# Fitting a helical minibinder to ribonuclease VapC

The site on ribonuclease VapC from Cytophagales posed a problem of mixed chemistry. Its largely helical surface placed leucines, isoleucines and a phenylalanine among acidic and basic side chains, so an 83-residue minibinder had to cover nonpolar groups while accommodating the charges beside them. All structures and binding outcomes here came from modelled complexes, and none was measured.

Target sequence: MSHYLLDTNICIHFLKGEAQLLEKLDAVSIPTCYISELTIAELTYGVARSAPTRQAANRQNLVKIQQLFAGRTLPIADCFELYGSEKARLRSIGRPVDDFDLLIGCTALAHGLTLATRNTRHFAELQGIRLENWIDDISEIAAPGNV

Starting binder sequence: QSFIELLKKSANVKNFADYMLVKEFLKKELKKALKEGKLKKEEIKKILKSFKKSFLKAVSPKEKKAVKRVAERYVKRALKELR

In the starting model, the binder met the target mainly through its second and fourth helices. Each step mutated the running best, initially this starting design, and was compared with it.

## Step 1: Leu21Ala

Leu21Ala was predicted to reduce affinity for the target sharply. In the binder's second helix, Leu21 had rested against target Lys64, Gln67 and Leu68, and with alanine there the complex could not be modelled with confidence. A methyl group was probably too short to cover the target leucine and the hydrocarbon stems of its polar neighbors. The starting design remained the running best.

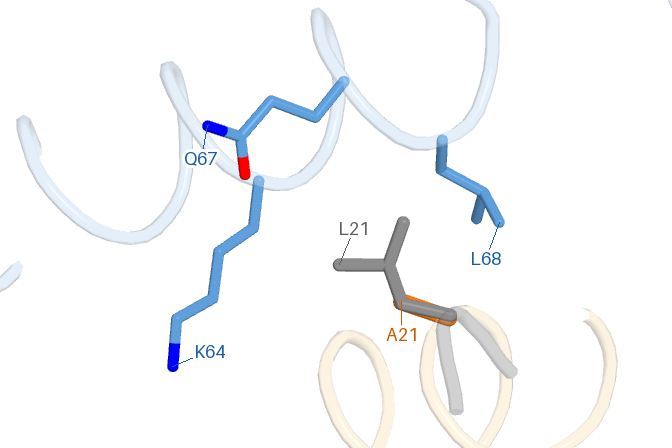
Leu21Ala beside target Lys64, Gln67 and Leu68, with the old side chain in gray, the new one in orange and target residues in blue. Only one of the repeated predictions is pictured each time, with dashes for its possible hydrogen bonds; the text follows the consensus of the predictions, so the two can differ.

## Step 2: Phe16Met + Asp18Gly + Leu21Ala + Arg69Glu

Per the model, Phe16Met + Asp18Gly + Leu21Ala + Arg69Glu severely impaired recognition of the target. No reliable binding geometry emerged. Binder Phe16 had covered target Phe14, Gly17, Glu18, Ala19 and Leu22, while binder Asp18 and Arg69 had formed salt bridges with target Lys64 and Glu23, respectively. Since Leu21Ala was already damaging alone, the cost of the other mutations could not be read. The set was discarded.

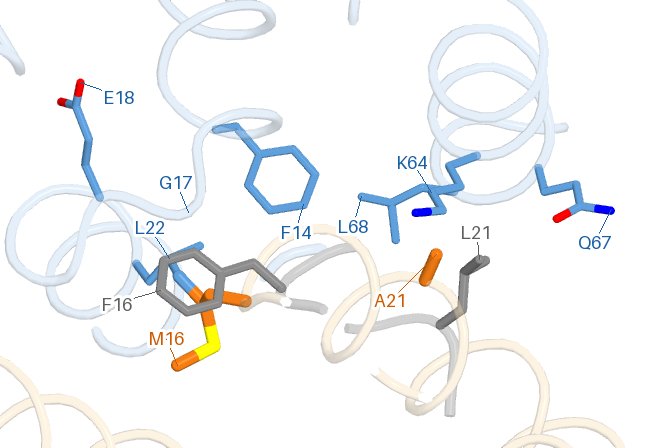
Phe16Met and Leu21Ala with target Phe14, Gly17, Glu18, Leu22, Lys64, Gln67 and Leu68.

## Step 3: Ala17Ile

Once Ala17Ile was in the sequence, predicted affinity was much higher. Alanine at this second-helix position had reached only target Lys64. Isoleucine kept that contact and added target Phe14, Leu15 and Leu68, apparently filling a hydrophobic space between two target helices. Burying such surface away from water is generally favorable. This design became the running best.

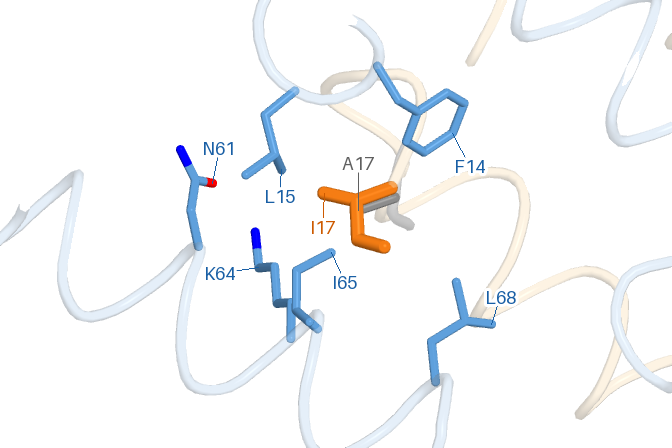
Ala17Ile among target Phe14, Leu15, Asn61, Lys64, Ile65 and Leu68.

## Step 4: Ile4Glu + Leu21Ile + Lys40Thr + Glu63Gln

Ile4Glu + Leu21Ile + Lys40Thr + Glu63Gln gave a better binder in the prediction. Binder positions 4, in the first helix, and 40, in a loop, had no lasting target contact before or after. Ile21 retained the leucine's packing on target Lys64, Gln67 and Leu68.

In the binder's fourth helix, Glu63 had only grazed target Gly17, whereas Gln63 hydrogen-bonded to its backbone. An amide can donate a hydrogen bond as a carboxylate cannot, which offered a plausible explanation, though no mutation was isolated. All four were carried forward.

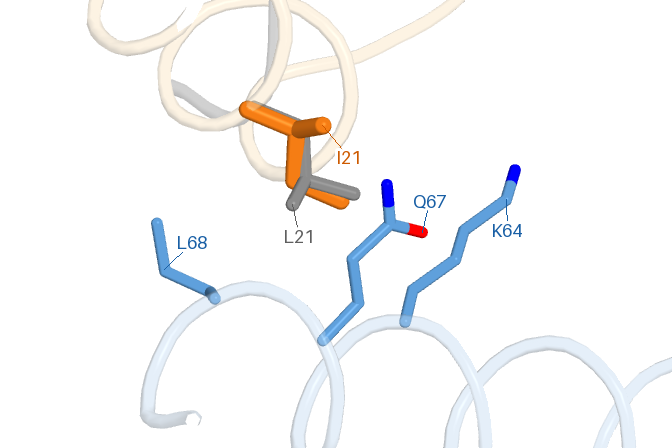
Leu21Ile beside target Lys64, Gln67 and Leu68.

## Step 5: Phe16Leu + Met20Phe + Ile21Pro + Lys27Asn

The sequence containing Phe16Leu + Met20Phe + Ile21Pro + Lys27Asn was predicted to bind far more loosely. Binder Leu16 lacked the ring's contacts with target Phe14 and Ala19. Binder Phe20 kept methionine's contacts with target Phe14, Leu25 and Ile30 and added Leu22 and Asp26, but lost Leu68. Binder Pro21 held only target Leu68, and Asn27 gave up a faint contact with target Pro31.

The binder shifted, and its Arg73 lost a salt bridge to target Asp26. Proline, lacking a backbone NH, may have distorted the second helix, but the blame could not be divided. None was kept.

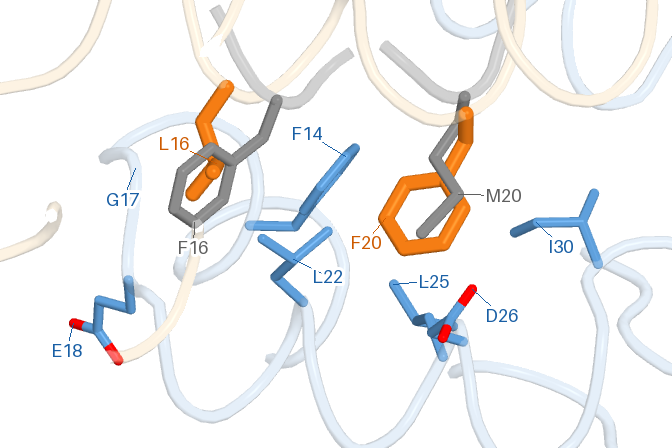
Met20Phe and Phe16Leu with target Phe14, Gly17, Glu18, Leu22, Leu25, Asp26 and Ile30.

## Step 6: Phe3Tyr

When Phe3Tyr was introduced, modelled binding held about steady. Neither ring at this first-helix position made a stable target contact, so the added hydroxyl presumably had little to influence. The running best kept Phe3.

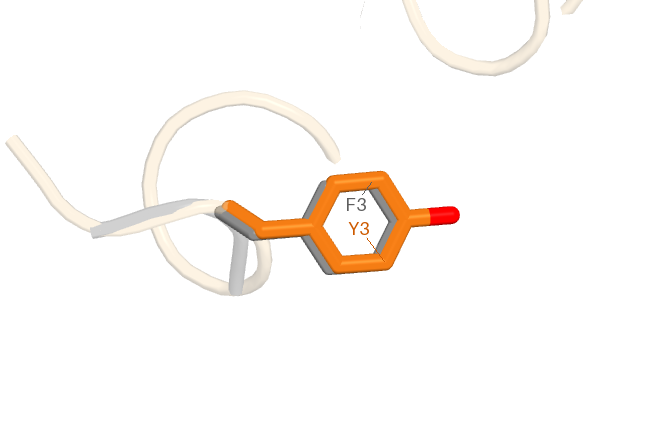
Phe3Tyr, with no target residue near enough to be drawn.

## Step 7: Val67Ala

Val67Ala was predicted to enhance affinity for the target. Both side chains at this fourth-helix position merely brushed target Leu22. Nearby, binder Ala66 gained packing on target Ala19, while binder Tyr19 lost its contact with target Leu22. Alanine favors helices more than valine does and may have let this one settle differently, though the contacts alone did not explain the gain. The mutation joined the running best.

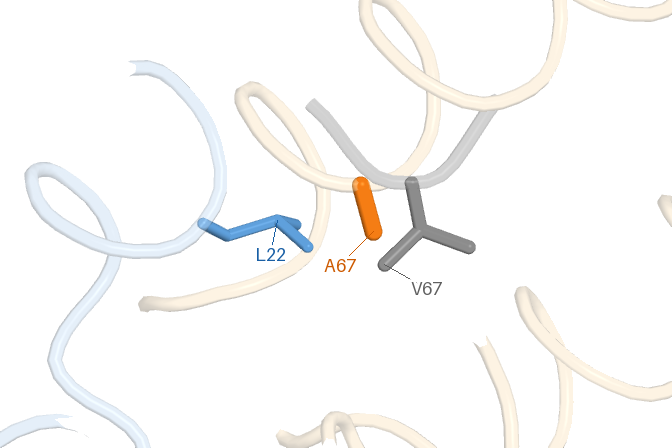
Val67Ala beside target Leu22.

## Step 8: Val70His

Per the model, Val70His strongly impaired recognition of the target. Like valine, histidine packed from the fourth helix against target Leu22, Glu23 and Asp26, and it added a hydrogen bond to Glu23. Some contacts appeared elsewhere, including a hydrogen bond from binder Asn15 to target Asn61. However, binder Glu24, Gln63 and Ala66 lost their respective contacts with target Pro31, Gly17 and Ala19. The larger ring probably disturbed a close fit. Val70 stayed.

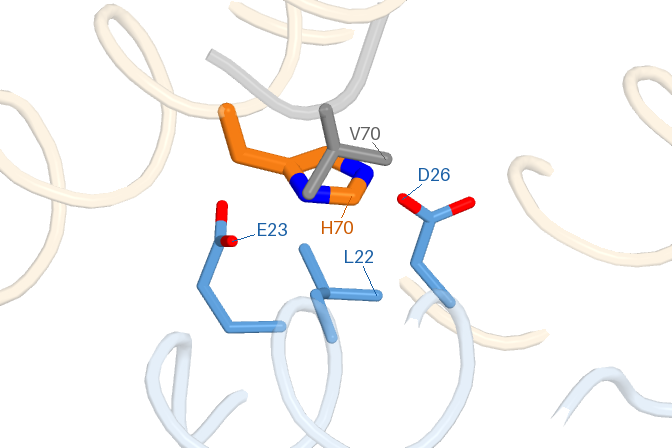
Val70His against target Leu22, Glu23 and Asp26.

## Step 9: Ala66Thr

With Ala66Thr in the sequence, expected affinity was essentially unchanged. Alanine in the fourth helix had touched target Ala19 and Glu23, and threonine kept only Ala19. Meanwhile, binder Tyr19 regained target Leu22, and binder Arg73 formed a salt bridge with target Glu23. These exchanges may have cancelled out. The running best retained Ala66.

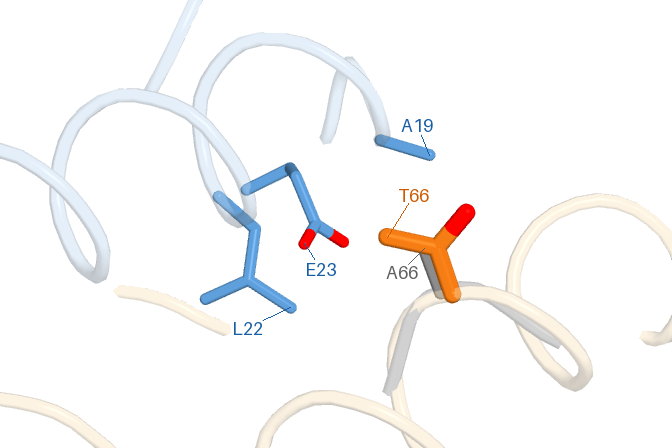
Ala66Thr near target Ala19, Leu22 and Glu23.

## Step 10: Phe16Val

Phe16Val made a worse binder in the prediction. Valine still reached target Phe14 and Gly17, but not Glu18, Ala19 or Leu22. Binder Ile17 also traded target Leu68 for Ile65, and new contacts from binder Gln63 and Arg73 evidently did not compensate. The broad, flat ring seemed better suited to spanning this stretch of loop and helix, and Phe16 was retained.

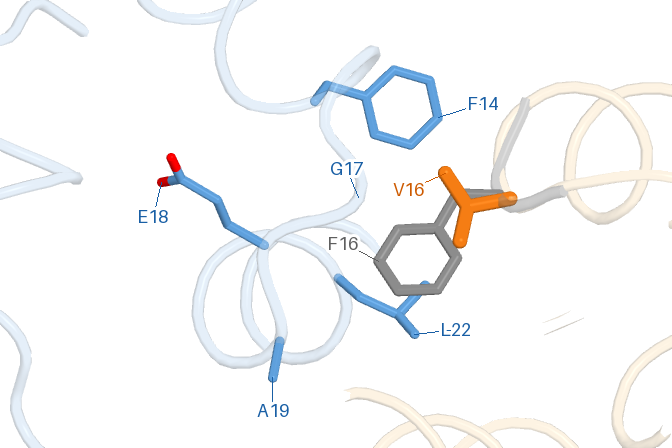
Phe16Val with target Phe14, Gly17, Glu18, Ala19 and Leu22.

## Step 11: Asn15Ala + Ala67Gly + Arg69Lys + Arg77Lys

The sequence containing Asn15Ala + Ala67Gly + Arg69Lys + Arg77Lys bound far more loosely in the model. Binder Lys69 preserved arginine's packing and salt bridge with target Glu23, and position 77 remained out of contact. Binder Ala15, in a loop, and Gly67 lost marginal contacts with target Lys64 and Leu22, respectively.

The binder moved, so that its Val13 met target Leu15 while its Phe16 left target Phe14, Gly17 and Glu18. Glycine might have loosened the fourth helix, or the loop might have depended on asparagine, but neither idea was tested alone. The set was dropped.

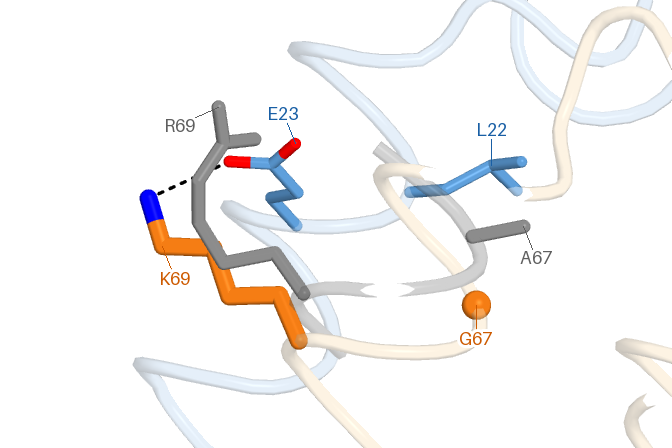
Arg69Lys and Ala67Gly near target Leu22 and Glu23.

## Step 12: Asp18Tyr + Lys23Trp + Glu24Phe + Arg77Asn

On introducing Asp18Tyr + Lys23Trp + Glu24Phe + Arg77Asn, predicted binding became much looser. The model found no dependable placement for the binder. Its Asp18 and Lys23 had paired with target Lys64 and Asp26, respectively, its Glu24 had lain against target Ile30 and Pro31, and its Arg77 had no steady partner. Aromatic rings could not reproduce the salt bridges and may have crowded the second helix's contact face. The running best was unchanged.

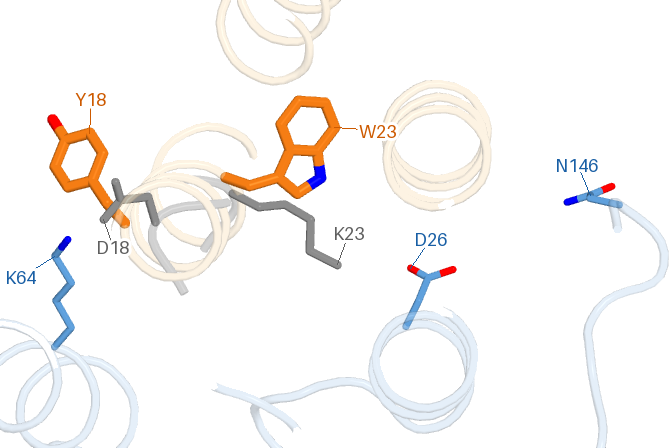
Asp18Tyr and Lys23Trp with target Asp26, Lys64 and Asn146.

## Step 13: Val70Leu

Val70Leu was predicted to reduce affinity greatly. Leucine touched the same target residues as valine, namely Leu22, Glu23 and Asp26. Binder Ala66 lost target Glu23 and binder Ile17 gained target Ile65, modest changes for so large a decline. Because polar histidine and nonpolar leucine both fared badly, size or shape seemed the likely limit. Val70 was kept.

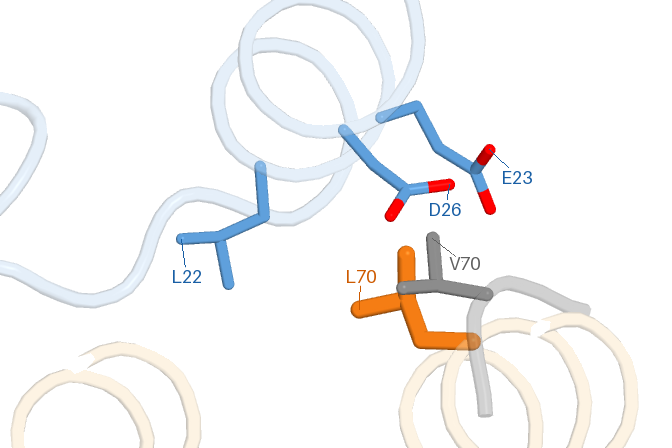
Val70Leu against target Leu22, Glu23 and Asp26.

## Step 14: Phe16Gln + Ile17Val + Met20Leu + Ile21Thr

According to the model, Phe16Gln + Ile17Val + Met20Leu + Ile21Thr impaired recognition of the target. Binder Gln16 hydrogen-bonded to the backbone of target Phe14 and Glu18 and kept some packing, but lost Ala19. Binder Val17 no longer reached target Leu15. Binder Leu20 gained target Leu22 but gave up Asp26, Ile30 and Leu68, and Thr21 only skimmed isoleucine's former partners. Together, the new polar bonds apparently did not repay the thinner hydrophobic cover. None was carried forward.

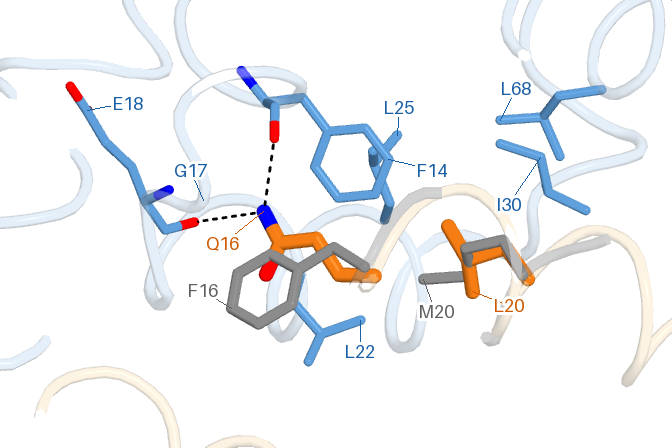
Phe16Gln and Met20Leu with target Phe14, Gly17, Glu18, Leu22, Leu25, Ile30 and Leu68.

## Step 15: Ile17Met + Glu24Gly + Lys27Ala + Ala67Leu

Once Ile17Met + Glu24Gly + Lys27Ala + Ala67Leu were in place, computed affinity was far lower. The complex was too uncertain to yield new contacts. The mutations had replaced the isoleucine wedged between target helices and the glutamate lying on target Ile30 and Pro31. Binder Lys27 and Ala67 had only lightly met target Ser29 and Leu22, respectively. Altered packing, glycine in a helix or bulk at position 67 could each have contributed. The set was not adopted.

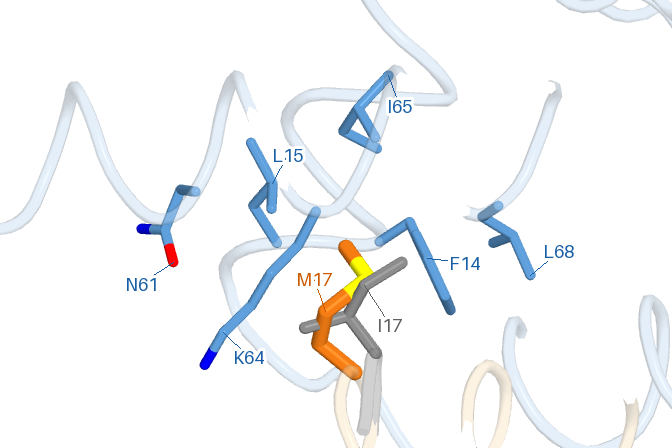
Ile17Met among target Phe14, Leu15, Asn61, Lys64, Ile65 and Leu68.

## Step 16: Lys23Val

Lys23Val gave a much worse predicted binder, with no trustworthy bound arrangement. From the second helix, Lys23 had formed a salt bridge with target Asp26, which short, uncharged valine could not do. This single mutation suggested that the pairing mattered even with binder Arg73 serving the same aspartate, although valine's weaker helix preference may also have counted. Lys23 stayed.

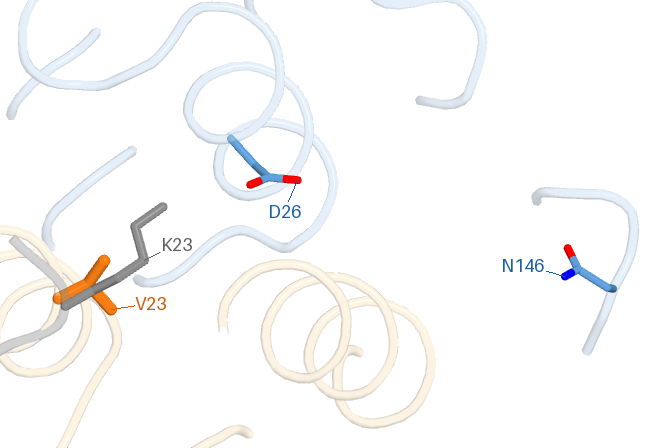
Lys23Val near target Asp26 and Asn146.

## Step 17: Arg77Glu

The sequence containing Arg77Glu was predicted to bind about as tightly as the running best. Neither side chain at this fourth-helix position engaged the target consistently, which probably explained why even a charge reversal was tolerated. Arg77 was left in place.

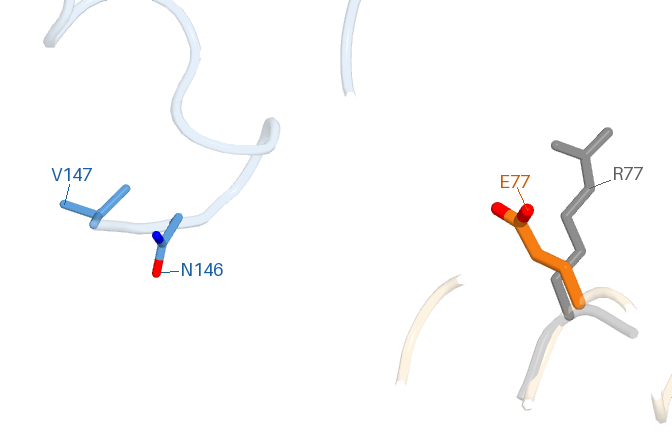
Arg77Glu near target Asn146 and Val147.

## Step 18: Phe55Ala

When Phe55Ala was introduced, modelled binding was far looser. Phe55 had reached from the binder's third helix to target Leu22, and alanine made no steady contact. Binder Phe16 also lost target Glu18 and Ala19, and binder Ile17 lost target Leu68, although binder Gln63 gained packing on target Gly17. The ring therefore seemed to support neighboring interface residues as well as touch the target. Phe55 was retained.

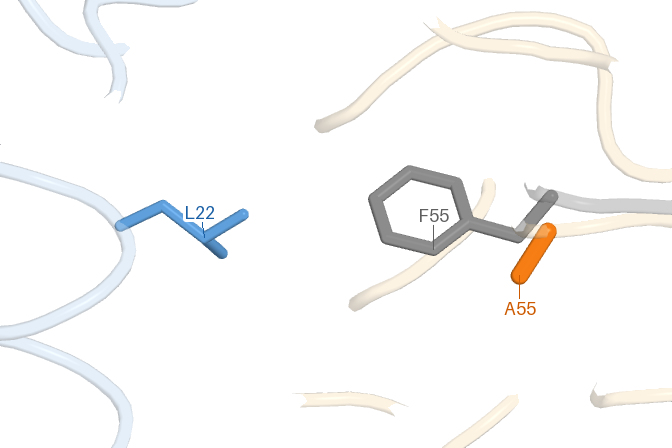
Phe55Ala beside target Leu22.

## Step 19: Ile17Gly + Ile21Asp + Phe55Leu + Arg77Gln

Ile17Gly + Ile21Asp + Phe55Leu + Arg77Gln was predicted to reduce affinity severely. No convincing complex was obtained. Both binder isoleucines had packed around target Lys64 and Leu68, Phe55 had met target Leu22, and Arg77 had been free of steady contact. Removing one hydrophobic side chain and making another charged probably undermined that packing, though the individual costs were unresolved. The set was discarded.

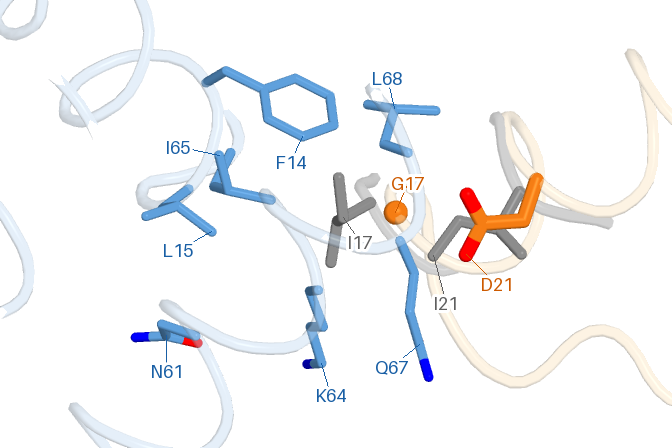
Ile17Gly and Ile21Asp with target Phe14, Leu15, Asn61, Lys64, Ile65, Gln67 and Leu68.

## The resulting design

The overall best was the design from step 7, carrying Ile4Glu + Ala17Ile + Leu21Ile + Lys40Thr + Glu63Gln + Val67Ala. It had a confidently modelled interface and was predicted to bind far better than the start.

Final binder sequence: QSFEELLKKSANVKNFIDYMIVKEFLKKELKKALKEGKLTKEEIKKILKSFKKSFLKAVSPKQKKAAKRVAERYVKRALKELR

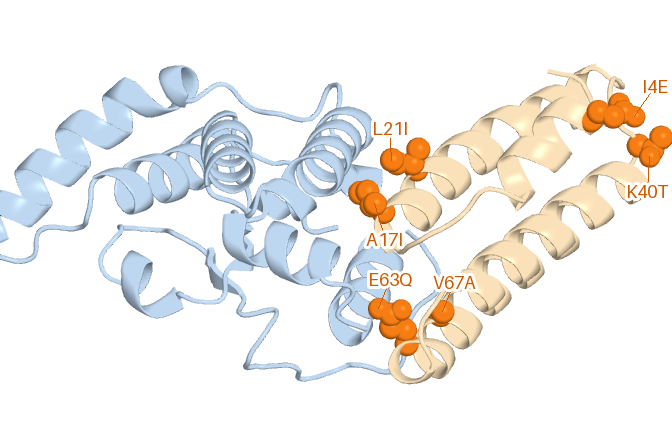
The whole final complex, with the target in pale blue, the binder in pale orange and side chains that differ from the start as orange spheres.

## What the target wants from a binder

The predictions favored a substantial hydrophobic face on the binder's second helix. This meant phenylalanine at 16 across target Phe14 to Leu22, isoleucine at 17 against target Phe14, Leu15, Lys64 and Leu68, and leucine or isoleucine at 21 over target Leu68. Binder Met20 completed that face, although it was only varied in combinations, and Phe55 backed it at target Leu22. The fourth helix did best with compact residues, valine at 70 and alanine at 67, while 66 accepted alanine or threonine.

Around this core, the favored design paired binder Lys23 and Arg73 with target Asp26, binder Arg69 with target Glu23, and binder Asp18 with target Lys64. Binder Gln63 bonded to the backbone of target Gly17. Among these polar residues, only Lys23 was tested alone. Binder positions 3 and 77 tolerated the single mutations tried.

The predictions argued against shrinking binder positions 16, 17, 21 or 55, enlarging 70, or removing the positive charge at 23. Combinations that put glycine or proline into the contacting helices also fared poorly, and added hydrogen bonds did not rescue designs whose packing had been disturbed.